User: The target is a transcriptional repressor from Neisseriales: MQTLDNLLTYCQNNNIQLTEQQTLLLDIILQSAHPISATELLDALKIHNPKANRMTIHRGLERLTEQSLIHKIQFNNTYSICQHISNHNCQMLVCIKCNNQTEIHSHNLCHSLNRLHQDYQFTVTSPIEITGICNQCNSKQ
The starting nanobody, numbered sequentially along its chain, is: EVQLVESGGGVVQPGGSLRLSCVASRIDISKSIMAWYRQTPGNQRDWLATIIGESYTNYADSVKGRFTVSRDNAKNTVYLQMNSLRPEDTALYYCRDYRSSYWGQGTLVTVSS

In silico complex, binder last:
Amino acid sequence: MQTLDNLLTYCQNNNIQLTEQQTLLLDIILQSAHPISATELLDALKIHNPKANRMTIHRGLERLTEQSLIHKIQFNNTYSICQHISNHNCQMLVCIKCNNQTEIHSHNLCHSLNRLHQDYQFTVTSPIEITGICNQCNSKQ
Amino acid sequence: EVQLVESGGGVVQPGGSLRLSCVASRIDISKSIMAWYRQTPGNQRDWLATIIGESYTNYADSVKGRFTVSRDNAKNTVYLQMNSLRPEDTALYYCRDYRSSYWGQGTLVTVSS
């Protein structure tokens, strides 16, 4: 389980300077039980900073994503904490029925993607999102 | 030169209270993210609490409900109020500034009957 202390220590060790508001965004995302949208983040942030606006949120989310501290889930435009902030390629499993997200590190998928990078001289800079239906949603009824 | 100086440690009986202080010099704590840690001999430092901005706080489960972090920007000081102290809270307590690599020197808390 990722912690705020681990994320902030990572930032310090890598010379990543987060503003107070970016750090609040990060912790709000971390404390969320589910992936969280920019609108939900703005509402939560306004409790602590009533002057927060959507431009500030989007800049902060872009910065946090660029630094690999959070993942943007393209299926529903939500954000979640990166559980593995090392240089490993991560894959995200997203259920289209319940919106549950699981971060995985499949050795076989990473190996295949490294082959494609070598064959096409292309560098992957973000985790791969895999959409589908989880077993719980599949077995309903 | 930047310094973080912890104080307020001492010997206290179980169930007692202490208030630790961390006075900063040459940095503005109102622009910093500050935290408290503790360390027992032979172990790494354990995170206890973080304060972001004026009042946003986060606590380790082991101290939640017993410890409270706060700050006084006018005195450039961070506090850790420790209540309901237990023998396992005996440790050297440190403050930390996450925006730089500064650590304090520590203040010793001993909880013994």
């Amino acid at each position: 389980m990722q912690t705020l202390d681990n994320l902030l220590t990572y930032c310090q060790n890598n010379n990543i300077q987060l503003t107070e508001q970016q750090t609040l965004l990060l912790d709000i995302i971390l404390q969320s039980a589910h992936p969280i949208s920019a609108t939900e983040l703005l509402d939560a942030l306004k409790i602590h900073n009533p002057k927060a606006n959507r431009m500030t949120i989007h800049r902060g989310l872009e910065r946090l994503t660029e630094q690999s501290l959070i993942h943007k889930i393209q299926f529903n435009n939500t954000y979640s904490i990166c559980q593995h902030i090392s240089n490993h390629n991560c894959q995200m499993l997203v259920c289209i029925k319940c919106n549950n997200q699981t971060e995985i590190h499949s050795h076989n998928l990473c190996h295949s993607l490294n082959r494609l990078h070598q064959d096409y001289q292309f560098t992957v800079t973000s985790p791969i999102e895999i959409t589908g239906i989880c077993n719980q949603c599949n077995s309903k009824q | 030169e930047v310094q973080l100086v912890e104080s307020g440690g001492g010997v206290v009986q179980p169930g007692g209270s202490l208030r630790l202080s961390c006075v900063a010099s040459r940095i503005d704590i109102s622009k910093s993210i500050m935290a408290w840690y503790r360390q027992t001999p032979g172990n790494q430092r354990d995170w206890l609490a973080t304060i972001i901005g004026e009042s946003y706080t986060n606590y380790a489960d082991s101290v939640k409900g017993r410890f409270t972090v706060s700050r006084d920007n006018a005195k450039n000081t961070v506090y850790l109020q420790m209540n309901s102290l237990r023998p396992e809270d005996t440790a050297l307590y440190y403050c930390r500034d996450y925006r730089s690599s500064y650590w304090g020197q520590g203040t010793l808390v001993t909880v013994s009957s």

Advisor: All structures and effects on binding here are a model's predictions, not measurements.

User: Does Tyr56Arg in the binder's CDR2 improve recognition of the target?

Advisor: No, predicted recognition worsens sharply. Tyr56 lies against the target's Leu24, Asp27 and His48 and hydrogen-bonds to Asp27. Arginine could in principle pair with that aspartate, but the variant has no reliable binding pose, suggesting that a flexible charge cannot replace the flat ring.

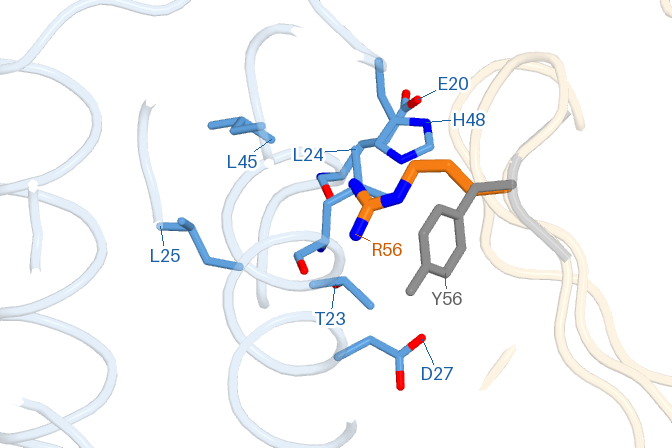
Tyr56Arg overlaid on the parent's pose near Leu24, Asp27 and His48, with the old side chain gray, the new one orange and target residues blue. These views use one predicted model apiece and draw its polar contacts as dashes; the text counts only contacts that most of the models share.

User: Will Ser100Pro with Ser101Asp, in CDR3, let the binder engage more strongly?

Advisor: No, about as strongly, by prediction. Proline lacks a backbone NH, and position 100 loses its backbone hydrogen bond to the target's Gln12. Meanwhile, Asp101 settles against Gln12 and the binder's Arg99 reaches the target's Gln17, which may compensate. Neither mutation is kept.

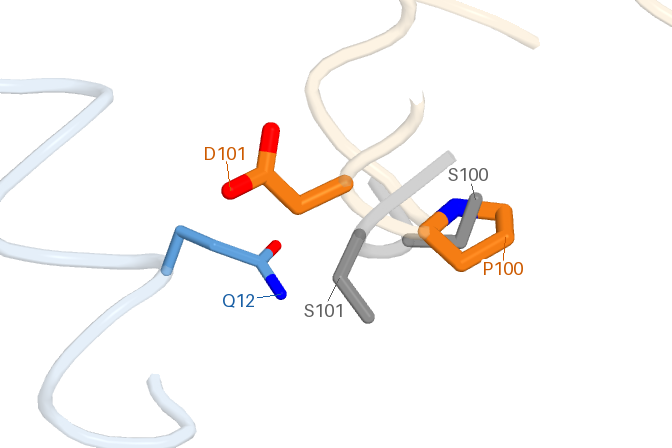
Ser100Pro and Ser101Asp beside the target's Gln12.

User: What do Tyr56Phe and Tyr98Phe together do to complex formation?

Advisor: It is predicted to be strongly disfavoured. Each mutation removes a hydroxyl. In the parent, Tyr56 hydrogen-bonds to the target's Asp27, while Tyr98 in CDR3 bonds to its Asp5 and rests on its Leu8. The variant cannot be placed with confidence, and either loss could be responsible.

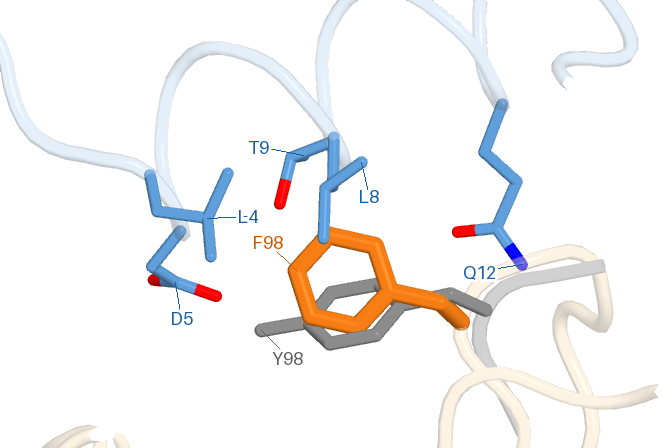
Tyr98Phe overlaid on the parent's pose near the target's Asp5 and Leu8.

User: Is Ile33Phe with Tyr56Val likely to strengthen binding?

Advisor: No, it probably weakens it greatly, and no dependable pose emerges. Ile33 in CDR1 touches the target's Thr23, where phenylalanine adds bulk, while valine gives up Tyr56's ring and hydroxyl. The two effects cannot be separated.

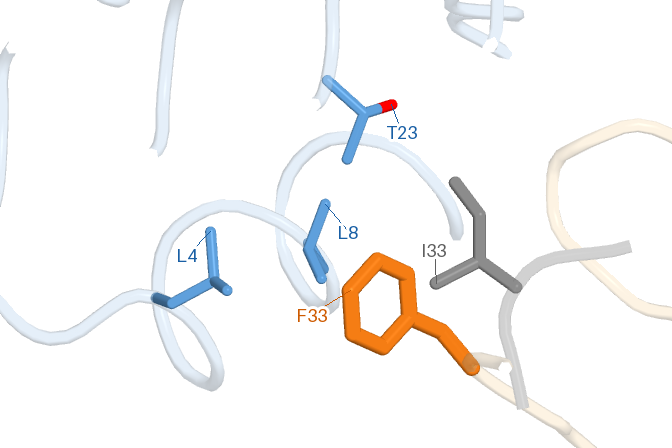
Ile33Phe with the target's Leu4, Leu8 and Thr23.

User: How would binding shift with Gly53Ser and Arg99Leu?

Advisor: It would probably not shift. Leucine loses Arg99's hydrogen bond to the backbone of the target's Leu18 and only grazes its Gln12. In CDR2, Ser53 makes fuller contact with the target's Glu20 than glycine does, and Ile52 picks up the target's Leu4. Gains and losses may cancel, and the parent stays.

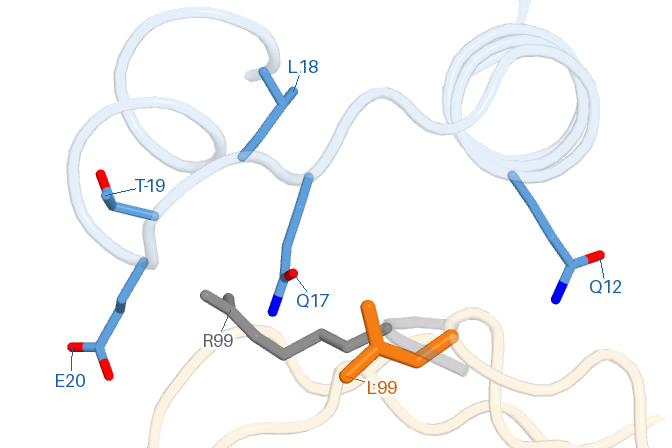
Arg99Leu near the target's Gln12 and Leu18.

User: Would Thr50His with Ser101Asp hurt how this binder sticks?

Advisor: No, it should help, and this variant becomes the parent. Thr50 in CDR2 hardly reaches the target's Leu4, whereas the longer histidine leans on it and hydrogen-bonds to the target's Asp27. The binder's Ile52, Tyr56 and Asn58 gain contacts with the target's Asp27, Ile28 and Gln31, respectively. That seems to outweigh framework residues Tyr37 and Trp47 no longer packing against the target's Asp5, and Arg96 losing its bond to the target's Thr9. Asp101 makes no lasting contact, so histidine is the likelier cause, though it is not tested alone.

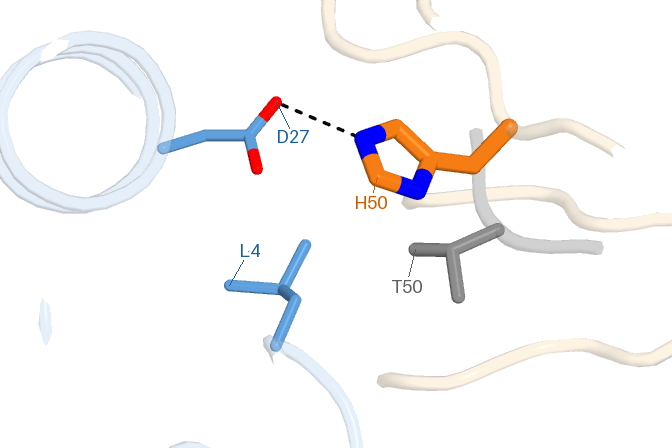
Thr50His with the target's Leu4 and Asp27.

User: Does Ile33Tyr with Tyr56Gly improve recognition?

Advisor: No, predicted recognition is far worse, with no credible pose. Glycine strips away the side chain that covers the target's Leu24, Asp27, Ile28 and His48. A tyrosine at binder position 33, by the target's Thr23, apparently cannot make up for that and may add problems of its own.

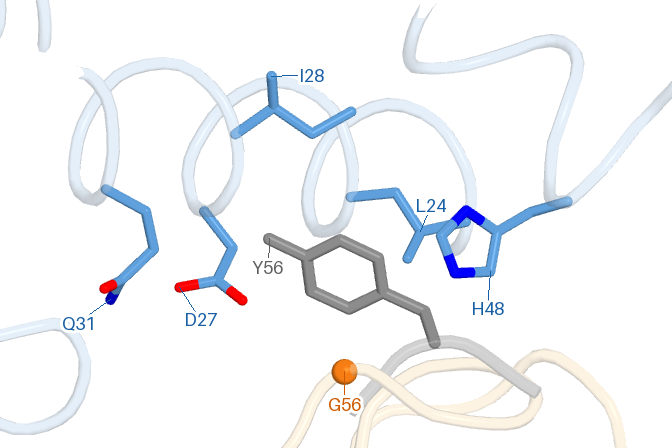
Tyr56Gly with the target's Leu24, Asp27, Ile28 and His48.

User: Will Asn58Ala let the binder engage more strongly?

Advisor: Yes, much more strongly in the prediction, so Ala58 is carried forward. Asn58 in CDR2 hydrogen-bonds to the target's Asp27 and touches its Gln31; alanine keeps only the Gln31 contact. The binder's Ile33 also leaves the target's Thr23. These losses do not explain the gain. Perhaps, with the binder's His50 and Tyr56 already bonding to Asp27, a third polar partner crowds the site.

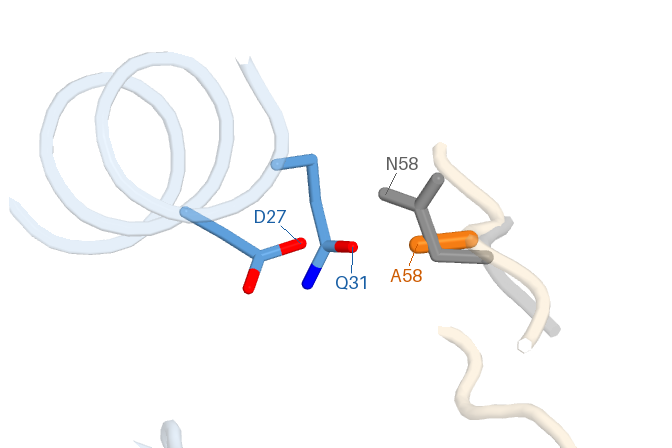
Asn58Ala beside the target's Asp27 and Gln31.

User: What do Gly53Asp and Ser55Glu do to complex formation?

Advisor: It is predicted to be heavily disfavoured. Asp53 puts a negative charge near the target's Glu20, and Glu55 loses the hydrogen bond that serine makes to the target's His48. The binder shifts, and its Ile52 comes off the target's Thr23. Repulsion and the missing bond may both contribute.

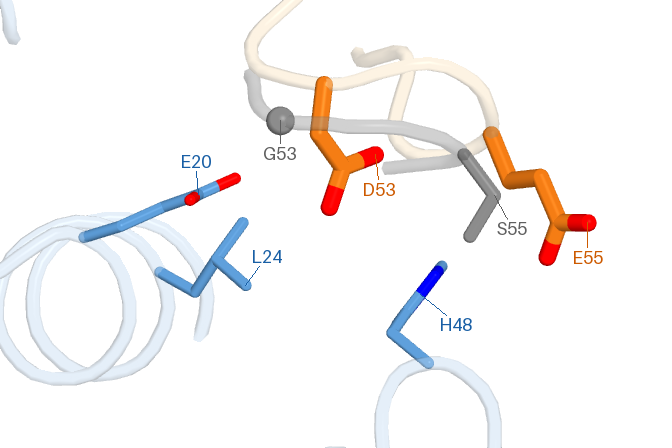
Gly53Asp and Ser55Glu near the target's Glu20 and His48.

User: Is Ser55Thr likely to strengthen binding?

Advisor: No, it is probably neutral. Threonine retains a hydroxyl and the hydrogen bond to the target's His48, and its extra methyl seems to add little. The parent keeps serine.

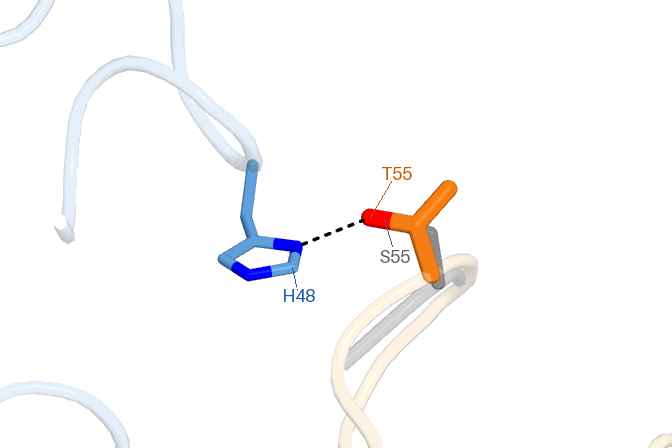
Ser55Thr beside the target's His48.

User: How would binding shift with Tyr56Ala and Arg96Asn?

Advisor: It would likely weaken a great deal, and the pose becomes uncertain. Alanine cannot span Tyr56's patch on the target, and neutral asparagine cannot reproduce the salt bridge from Arg96 in CDR3 to the target's Asp5. With both loops altered, neither takes the blame alone.

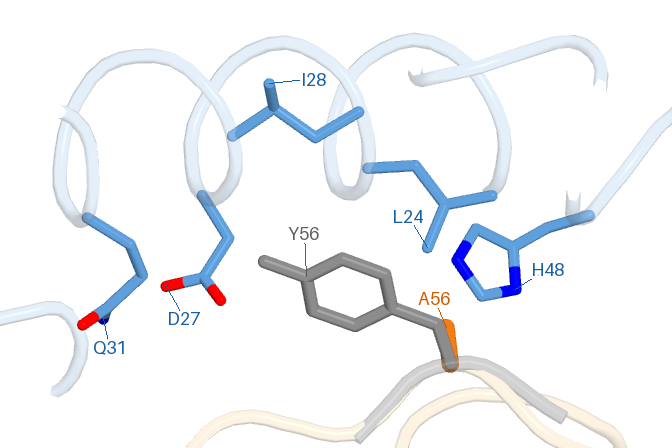
Tyr56Ala overlaid on the parent's pose near the target's Leu24, Asp27, Ile28 and His48.

User: Would His50Thr with Ser55Gly hurt how the binder sticks?

Advisor: Yes, it's predicted to hurt badly. Thr50 gives up histidine's contact with the target's Leu4 and its bond to Asp27, merely brushing Leu8. Gly55 loses the bond to the target's His48. The pose moves, and the binder's Ile52, Tyr56 and Ala58 lose the target's Asp27, Ile28 and Gln31, respectively. Those three positions gain the same contacts when His50 arrives, hinting that it helps seat CDR2.

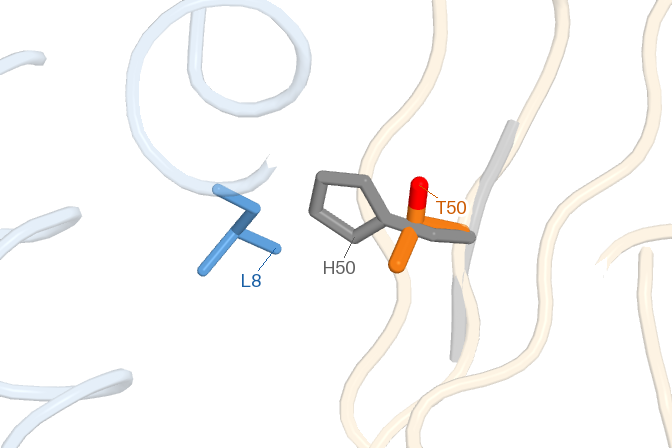
His50Thr near the target's Leu8, with the parent overlaid on the new pose.

User: Does Tyr56Leu with Tyr59Arg improve recognition?

Advisor: No, predicted recognition falls steeply, leaving no trustworthy pose. Leucine is hydrophobic, but offers neither a flat ring nor a hydrogen bond for the target's Asp27. The binder's Tyr59 only skims the target's Gln31, so position 56 is the likelier culprit.

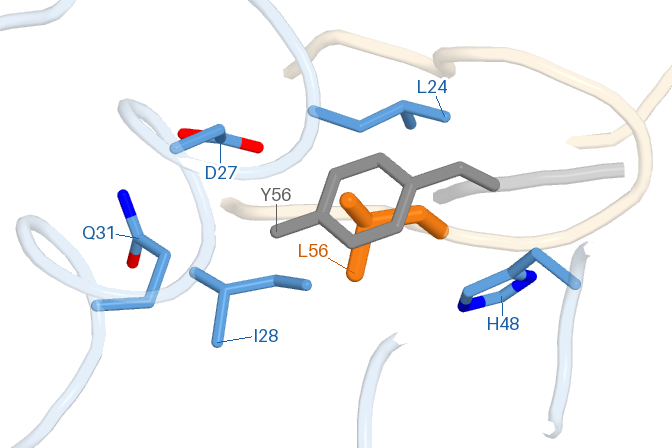
Tyr56Leu with the target's Leu24, Asp27, Ile28 and His48.

User: On the current parent, will Tyr56Phe with Tyr98Phe give stronger engagement?

Advisor: No, predicted engagement is much weaker. This time both rings hold their places: Phe56 on the target's Leu24, Asp27, Ile28 and His48, and Phe98 on its Leu4, Asp5 and Leu8. Tyr98 makes no hydrogen bond to the target in this parent, so the visible loss is Tyr56's bond to Asp27. That points to its hydroxyl, without isolating it.

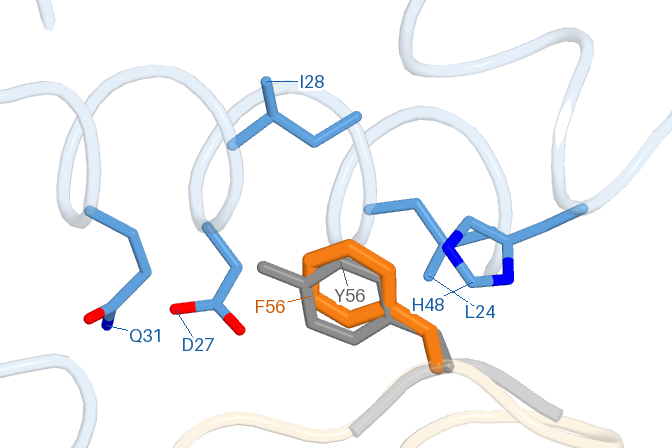
Tyr56Phe with the target's Leu24, Asp27, Ile28 and His48.

User: What do Ser55Thr and Ser100Pro do to complex formation?

Advisor: It is predicted to be favoured, and both join the parent. Thr55 preserves the bond to the target's His48, while position 100 has no stable target contact before or after, so the contacts offer no explanation. Since Ser55Thr alone is neutral, the gain presumably needs proline. It may stiffen CDR3, now without the cost of a backbone bond to the target's Gln12.

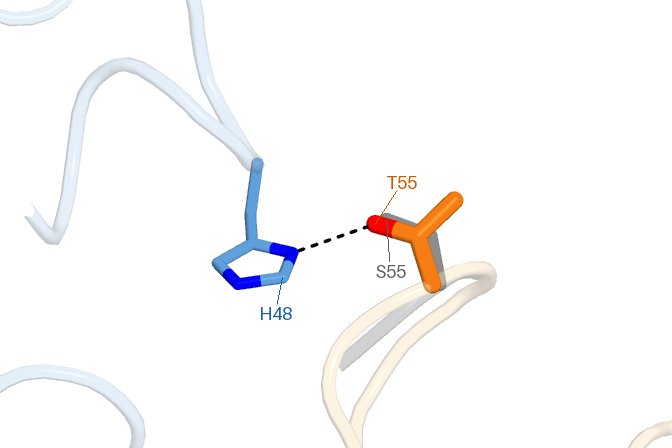
Ser55Thr next to the target's His48.

User: Is Tyr56Phe with Arg99Gly likely to strengthen binding?

Advisor: No, it probably weakens it severely. Phe56 again keeps its packing but loses the bond to the target's Asp27. In this parent, Arg99 lies on the target's Leu8 and hydrogen-bonds to its Thr9 and Gln12; glycine manages only a backbone bond to Gln12. Either loss could matter.

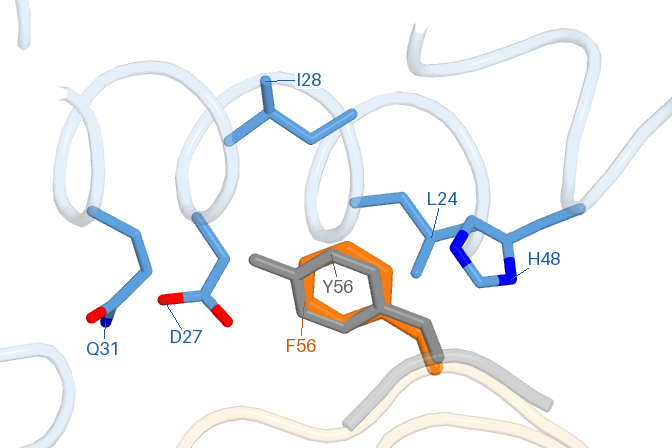
Tyr56Phe among the target's Leu24, Asp27, Ile28 and His48.

User: Which design is best overall?

Advisor: The one carrying Thr50His, Ser55Thr, Asn58Ala, Ser100Pro and Ser101Asp. It has a confidently modelled interface and is predicted to bind far better than the start: EVQLVESGGGVVQPGGSLRLSCVASRIDISKSIMAWYRQTPGNQRDWLAHIIGETYTAYADSVKGRFTVSRDNAKNTVYLQMNSLRPEDTALYYCRDYRPDYWGQGTLVTVSS

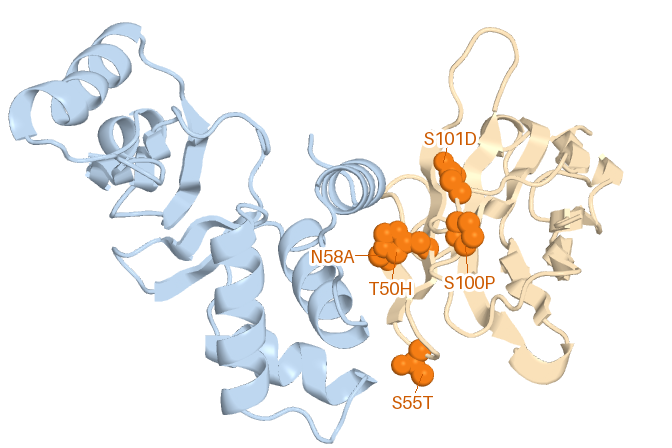
The final complex, with the target pale blue, the binder pale orange and side chains that differ from the start as orange spheres.

User: What does this target want from a binder?

Advisor: The predictions favour a CDR2 built around the target's helical surface at Asp27. Binder position 56 needs tyrosine, with its ring on the target's Leu24, Ile28 and His48 and its hydroxyl on Asp27. Every variant replacing it fares far worse, although only arginine is tried alone. His50 supplies a second bond to Asp27 and covers the target's Leu4, while hydrophobic Ile52 rests on its Thr23 and Leu24. Position 55 suits a small hydroxyl side chain facing the target's His48, and position 58 prefers alanine to asparagine beside its Gln31.

In CDR3, the favoured design pairs positively charged Arg96 with the target's Asp5, lays aromatic Tyr98 over its Asp5 and Leu8, and uses Arg99 to reach its Thr9 and Gln12. Pro100 seems to help indirectly.

On the evidence of paired mutations, the predictions argue against an acidic residue near the target's Glu20, and against removing the binder's hydrogen bonds from positions 50, 55 and 56. Yet more bonds are not always better: the largest predicted gain comes from a mutation that removes one.